# Shaping a minibinder against a recombinase catalytic domain

The starting design was a helical minibinder of 93 residues, set against a largely helical face of a resolvase/invertase-type recombinase catalytic domain-containing protein. All the complexes described here were modeled, and the outcomes are predictions drawn from them, not measurements.

Target sequence: MTDILGYARVSTQQQDLDSQRHRLTKAGAIRIFEDVISGKIFDRPGLEELIAYARPNDLLCVVRLDRLGRSLKELLETVEYLKECKIGLMSLEEKIDTSSAAGELVFHAYRQHSCEKVL

Starting binder: HSEDEKEYEEIEKRAESLVEKLENNPDLSISAVTKIFIEFLDLVPEAYDEEQDRYLWKYFQRLLKLLQKIAARRGRRESRRRRRRERRRERRQ

In silico complex, binder last:
Amino acid sequence: MTDILGYARVSTQQQDLDSQRHRLTKAGAIRIFEDVISGKIFDRPGLEELIAYARPNDLLCVVRLDRLGRSLKELLETVEYLKECKIGLMSLEEKIDTSSAAGELVFHAYRQHSCEKVL
Amino acid sequence: HSEDEKEYEEIEKRAESLVEKLENNPDLSISAVTKIFIEFLDLVPEAYDEEQDRYLWKYFQRLLKLLQKIAARRGRRESRRRRRRERRRERRQ
């Protein structure tokens, strides 16, 4: 059984958080985890709670991929971690799902790139 | 700083070139598309740089849209081939 778990992140605006909640719920999220981020990159307790709650094959759903990181490097590191935990990723705006052929291509390229850098 | 700005401009120019290559060649193989994406990943800075990251996000999103279009097209082809093979097996039985 696959559950959809929503992840929302804002800097300060409550209205944007409510908008993300609505979109994530409409997409089928059964629970929504949240972070409010200000200033420099900090811990993401909401995301960590989602990962601890999730079961293998659950899907993390965000409205946009930039919700998973302030930087592209942070996004890519987060995506790799989710893969290690066997948690899928969906994005509503980019319309990507890591269980899709597009998602598999992204994971494949990222892992190939990481292997080439290390060895 | 001005040295950072020159490096930033070079990285953005390279990112634009990679995205344009994919945009202008819609019939590229999956292998060629993967290679372009890997070349883009080489542009991602090891150290965090907010300005570089902001610009690279735009190009990354463009690449993702192109990858999704290509993957969706190939997914539909594979589904049609699978159904044809199933129909042929059923007719022989």
């Amino acid at each position: 059984m696959t559950d959809i778990l929503g992840y929302a992140r804002v800097s300060t605006q409550q209205q944007d958080l409510d908008s993300q909640r609505h979109r994530l719920t409409k997409a089928g999220a059964i629970r929504i985890f949240e972070d409010v981020i200000s200033g420099k990159i900090f811990d993401r307790p909401g995301l960590e709670e989602l990962i601890a709650y999730a079961r293998p094959n659950d899907l993390l759903c965000v409205v946009r991929l930039d919700r998973l990181g302030r930087s592209l490097k942070e996004l890519l590191e987060t995506v790799e971690y989710l893969k290690e935990c066997k948690i899928g990723l969906m994005s509503l705006e980019e319309k990507i799902d890591t269980s899709s052929a597009a998602g598999e291509l992204v994971f494949h390229a990222y892992r190939q790139h990481s292997c080439e850098k290390v060895l | 700083h001005s040295e950072d700005e020159k490096e930033y401009e070079e990285i953005e120019k390279r990112a634009e070139s990679l995205v344009e290559k994919l945009e202008n060649n819609p019939d590229l193989s999956i292998s060629a598309v993967t290679k372009i994406f890997i070349e883009f990943l080489d542009l991602v800075p090891e150290a965090y740089d907010e300005e570089q990251d902001r610009y690279l996000w735009k190009y990354f999103q463009r690449l993702l849209k192109l990858l999704q279009k290509i993957a969706a097209r190939r997914g539909r082809r594979e589904s049609r081939r699978r159904r044809r093979r199933e129909r042929r097996r059923e007719r022989r039985q």

The binder met the target with its second and third helices and the loop between them. Helix 2 lay along the target helix that carries L105, V106, A109 and H113. The loop passed over target S71 and K73, while binder F40, V44, W57 and F60 gathered around target L72. From there, helix 3 ran past target I96 toward A101 and A102.

Each round mutated the best design so far, the incumbent, and was judged against it.

## Helix 2 and the near end of helix 3

Round 1 tried R54D, and the predicted effect was neutral. Neither arginine nor aspartate kept a steady contact with the target from this helix 3 position, which may be why reversing the charge mattered little. Some contacts elsewhere dropped away, including a salt bridge from binder E46 to target K117. The starting design stayed.

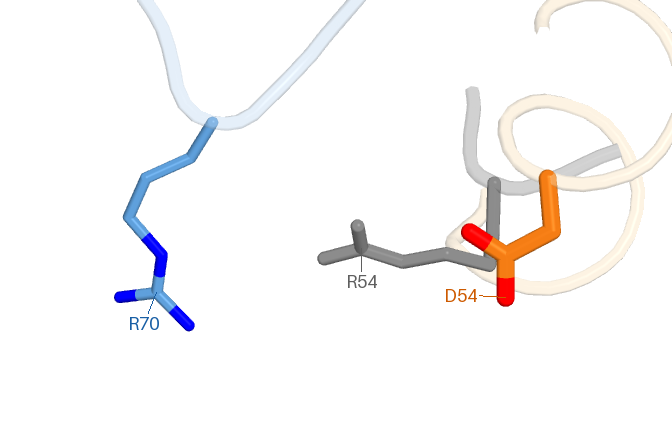
R54D near target R70, with the old side chain in gray, the new one in orange and the target in blue. Here and below, any dashes link polar atoms that lie close in one sampled model; the description keeps to bonds found in a majority of the models.

In round 2, I38K had a positive predicted effect and was carried forward. On helix 2, the isoleucine had rested against target A109, Q112 and H113. The lysine kept only A109, and binder D42 lost its hydrogen bond to target H113, so the contacts do not explain the gain. A positive charge may simply suit a site near target E116.

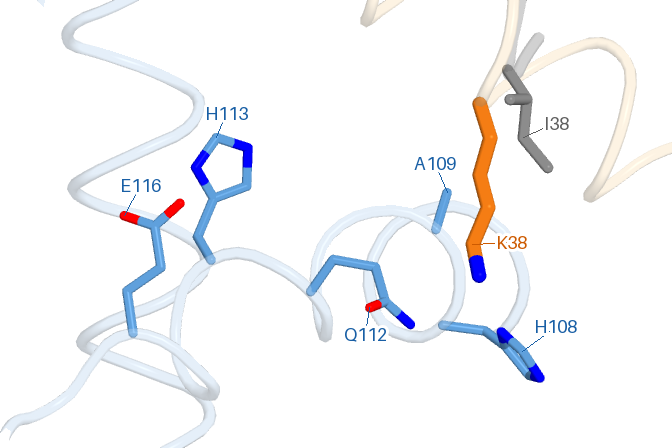
I38K beside target H108, A109, Q112, H113 and E116.

F40E, in round 3, had a strongly negative predicted effect. The helix 2 phenylalanine had leaned on target L72, and the variant could not be placed reliably on the target. A likely reason is the cost of pulling a carboxylate out of water and setting it against a leucine.

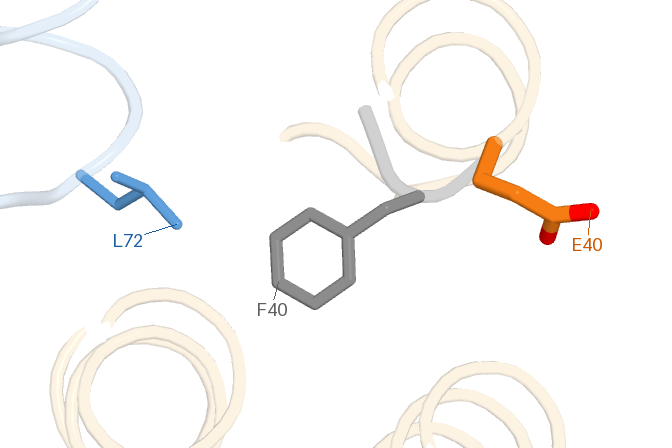
F40E near target L72, with the variant laid onto the earlier design's pose.

Round 4 combined P45T+F60W+Q68Y, and the predicted effect was sharply negative. In the incumbent, loop residue P45 had grazed target K73, F60 had sat against target L72 and L75, and Q68 had touched target A102 while hydrogen bonding to the backbone of E94 and K95. The variant gave no trustworthy pose. Larger rings may have crowded helix 3, but no one mutation can be blamed.

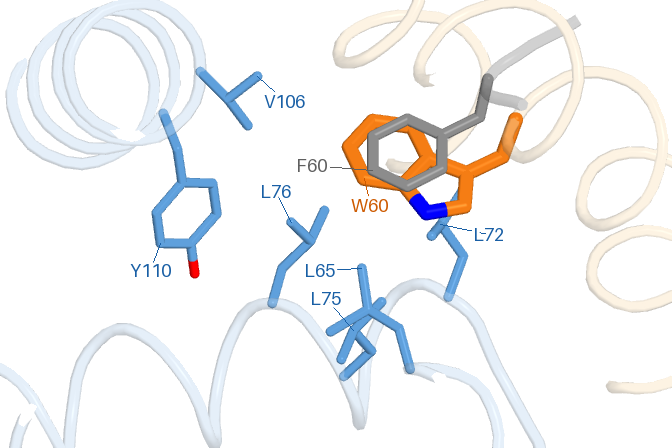
F60W among target L65, L72, L75, L76, V106 and Y110.

## The loop and the length of helix 3

Round 5 made the loop mutation E46N. Its predicted effect was positive, and it joined the incumbent. Neither residue held a steady target contact in this comparison, and binder F40 slipped away from target L72. The mutation removed a negative charge, but nothing in the contacts accounts for the improvement.

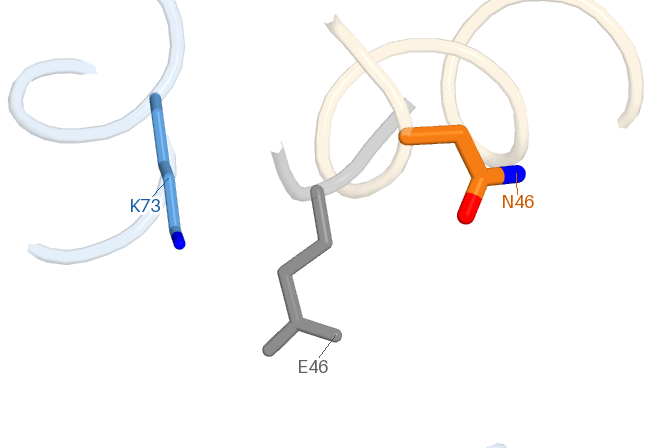
E46N near target K73.

For K35R+Q61V+A71L in round 6, the predicted effect was negative. Binder position 35 stayed out of steady contact, and L71 reached target A101 as well as A102. V61 could only lie against target E94, where glutamine had made a hydrogen bond, and binder Q68 lost its bond to the E94 backbone. Those polar losses may have outweighed the added nonpolar contact.

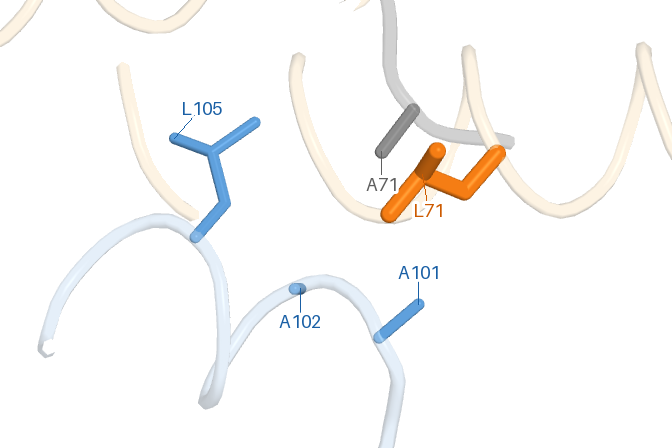
A71L beside target A101, A102 and L105.

Round 7 tested D53E, with a strongly negative predicted effect. Early in helix 3, the aspartate had nestled against target S71 and L72 and hydrogen bonded to the backbone of L72 and K73. Glutamate merely brushed target R70 and S71. The charge was unchanged, which points to geometry: backbone groups cannot easily move to meet a side chain one carbon longer.

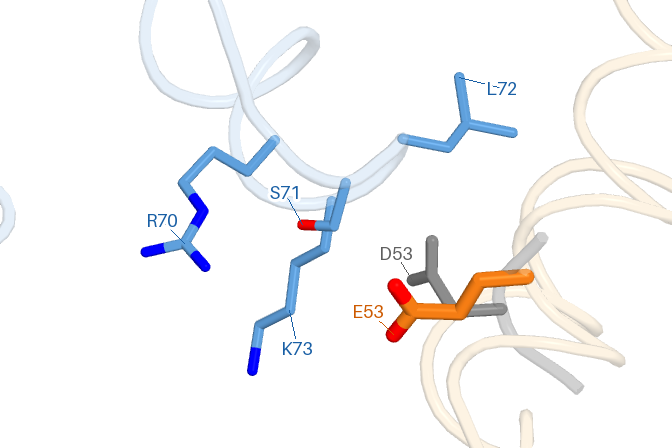
D53E alongside target R70, S71, L72 and K73.

## The paired faces of helices 2 and 3

L41F+L64Y+K65H came in round 8, and the predicted effect was positive, so all three were kept. Binder L41 had touched target L76 and Y110, and phenylalanine extended that footprint to A109 and H113. Binder L64 had met only target I96. Tyrosine also covered A102, G103 and V106, and hydrogen bonded to target S100 and the backbone of D97. Position 65 had no steady partner before or after. The aromatic rings plausibly filled space the leucines had left open, though neither was tested alone.

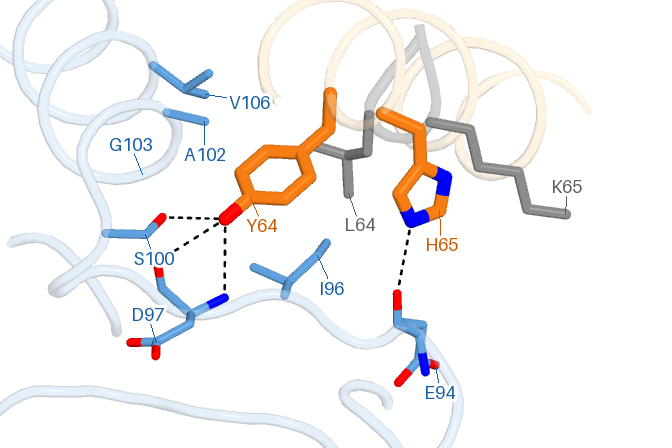
L64Y and K65H with target E94, I96, D97, S100, A102, G103 and V106.

Round 9 brought K38S+D53L+F60V and a large negative predicted effect. By then, binder K38 had formed a hydrogen bond to target Q112 and a salt bridge to E116. D53 had bonded to the target's L72 backbone, and F60 had contacted target L72, I96 and V106. No dependable pose emerged for the variant. Serine lacks lysine's reach and charge, a leucine side chain cannot hydrogen bond, and valine covers less than phenylalanine, so any of them could have contributed.

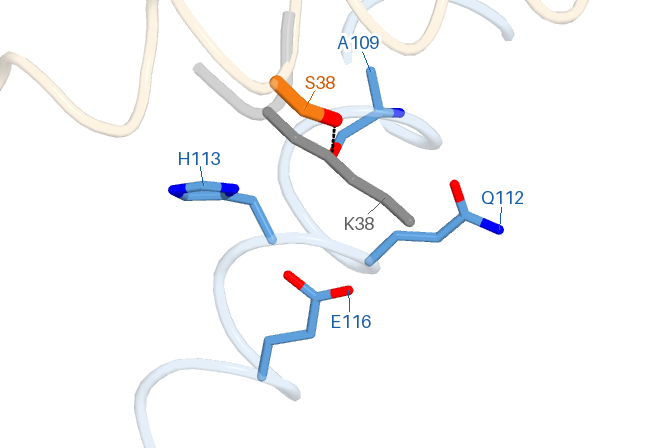
K38S near target A109, Q112, H113 and E116.

In round 10, E10R+V33Q+L67V produced a positive predicted effect and became the incumbent. On helix 2, Q33 settled against target L105, where valine had made no steady contact. On helix 3, the shorter V67 released L105 but kept target A102. Position 10, on helix 1, stayed clear of the interface. Passing the L105 contact between helices may have improved the fit, although the charge reversal could also have mattered.

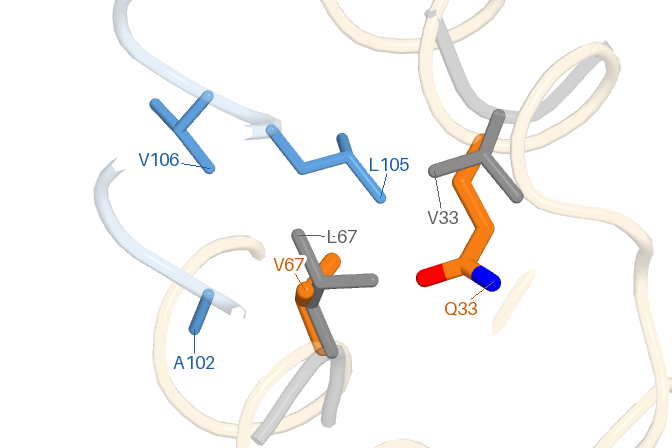
L67V and V33Q around target A102, L105 and V106.

The predicted effect of F60Y, in round 11, was strongly negative. The phenylalanine had been tucked against target L72, V106 and F107, and with tyrosine the binder's placement became uncertain. The only addition was a hydroxyl, which probably found neither room nor a polar partner there. At binder position 64, by contrast, tyrosine had hydrogen bonding partners within reach.

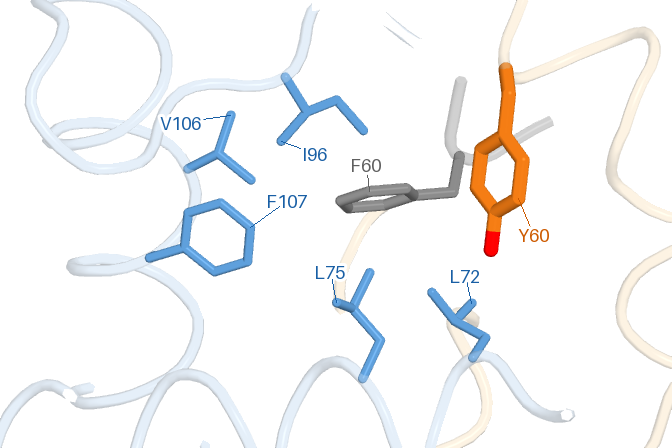
F60Y among target L72, L75, I96, V106 and F107, with the variant laid onto the earlier design's pose.

Round 12 tried Q33R+Y48V+V67L, for a negative predicted effect. Binder L67 regained target L105, but R33 only skimmed that residue and binder I30 lost it. In the loop, valine gave up the contacts that Y48 had made with target R70 and S71. Hydrogen bonds from binder N46 and H65 also disappeared, so the cost may have been spread over several sites.

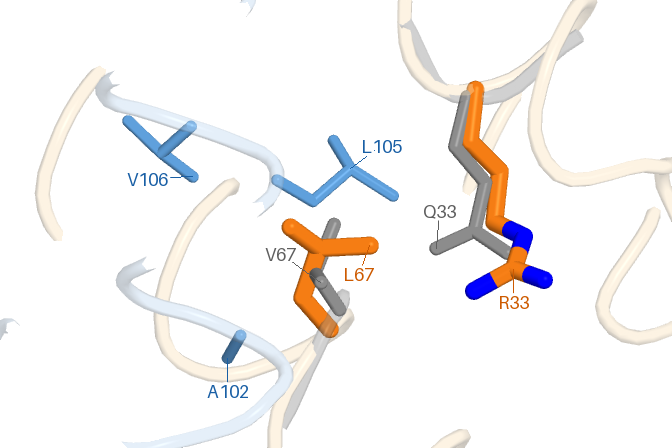
V67L and Q33R around target A102, L105 and V106.

## Around target L72

Round 13 tested D53N, whose predicted effect was neutral, so aspartate stayed. Asparagine preserved the contact with target S71 and the hydrogen bond to the L72 backbone, and also bonded to the backbone of R70. Read alongside D53E, this suggests that length and hydrogen bonding mattered more here than charge.

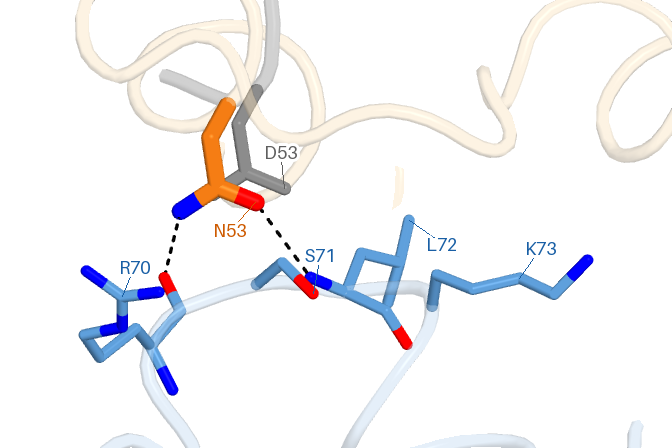
D53N alongside target R70, S71, L72 and K73.

With I30V+W57M+E86A in round 14, the predicted effect was negligible and the incumbent held. Binder V30 touched target L105 as isoleucine had, and position 86 remained out of contact. M57 lost the tryptophan's reach to target L65 but retained L72 and L75, so a flexible nonpolar chain apparently covered enough of this patch.

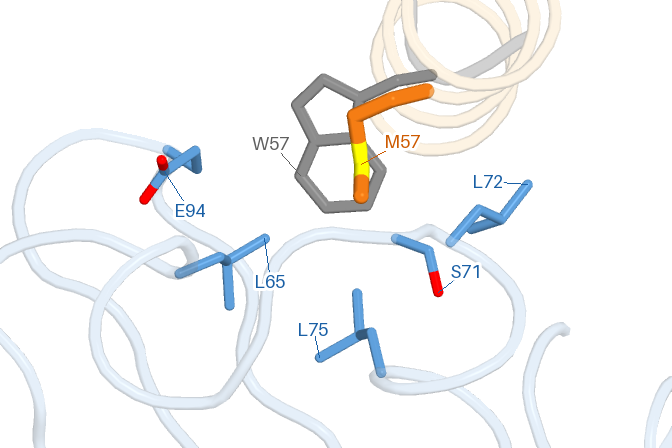
W57M with target L65, S71, L72, L75 and E94.

P45E, in round 15, was neutral in its predicted effect and was not kept. The loop proline had only glanced off target K73, whereas glutamate lay against target H113. Meanwhile, binder N46 lost its hydrogen bond to target K73, and binder Y48 left target S71. The loop seems to have traded contacts without a net gain.

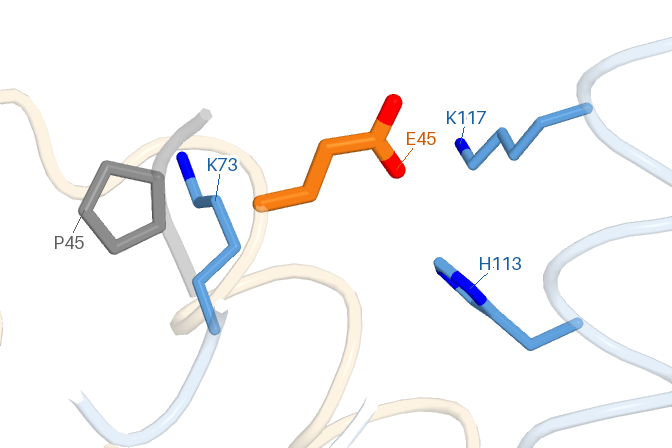
P45E near target K73, H113 and K117.

Round 16 combined F37M+W57M+Q61V, and a neutral predicted effect left the incumbent in place. Binder M37 kept the phenylalanine's contact with target V106, and M57 again held target L72 and L75 without L65. V61 rested on target E94, which Q61 had by then been touching only lightly. Unlike in round 6, valine displaced no hydrogen bond at this position, which may help explain why it was tolerated.

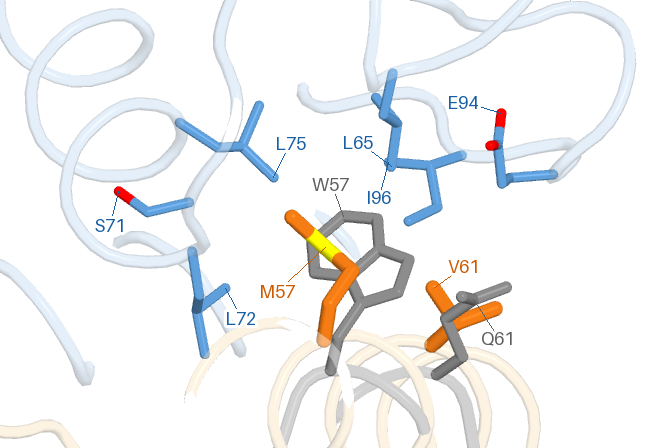
W57M and Q61V with target L65, S71, L72, L75, E94 and I96.

In round 17, K38L+F40A+L56I had a strongly negative predicted effect. Binder K38 had made polar links to target Q112 and E116, F40 had covered target L72, and L56 had just reached that same leucine. The variant had no reliable docked arrangement. Losing the ring at position 40 would fit the result of F40E, but the other mutations may share the blame.

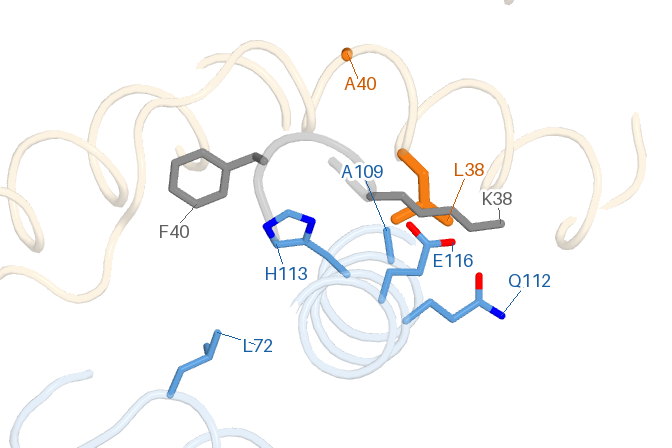
K38L and F40A with target L72, A109, Q112, H113 and E116.

## The whole interface

The best design was the incumbent from round 10, carrying E10R+V33Q+I38K+L41F+E46N+L64Y+K65H+L67V. Relative to the start, the combined predicted effect was strongly positive, and the interface was modeled with confidence.

Final binder: HSEDEKEYERIEKRAESLVEKLENNPDLSISAQTKIFKEFFDLVPNAYDEEQDRYLWKYFQRLYHLVQKIAARRGRRESRRRRRRERRRERRQ

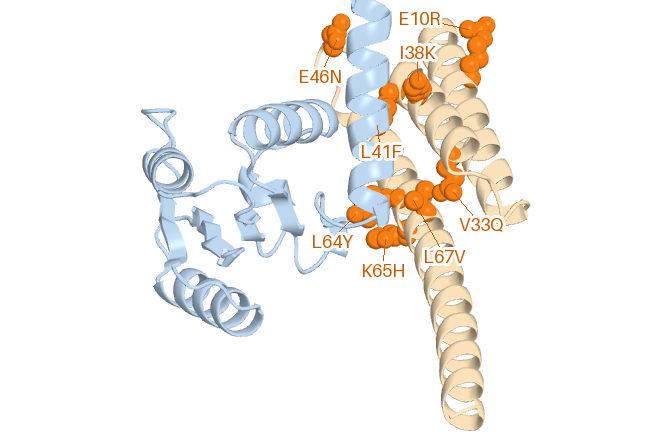
The final complex, with the target in pale blue, the binder in pale orange and the side chains that differ from the start as orange spheres.

The predictions favor a nonpolar center over target L72, V106 and F107, with phenylalanine at binder positions 40 and 60. Beside it, position 53 needs a short polar side chain, aspartate or asparagine, to meet the target backbone. Positions 30, 37 and 57 appear more forgiving, accepting valine at 30 and methionine at the other two.

Around that center, the favored binder has F41 against target Y110 and H113, Y64 bonding to target D97 and S100, and K38 facing target Q112 and E116. Binder Q33 and V67 cover target L105 and A102, while N46 and Y48 meet the target stretch from R70 to K73. Apart from K38 and N46, the evidence for these surrounding residues comes from grouped mutations.

The clearest things to avoid, according to the predictions, are a negative charge at binder position 40, an added hydroxyl at 60 and a longer side chain at 53. At the last two sites, a single extra heavy atom was enough to make predicted binding far worse.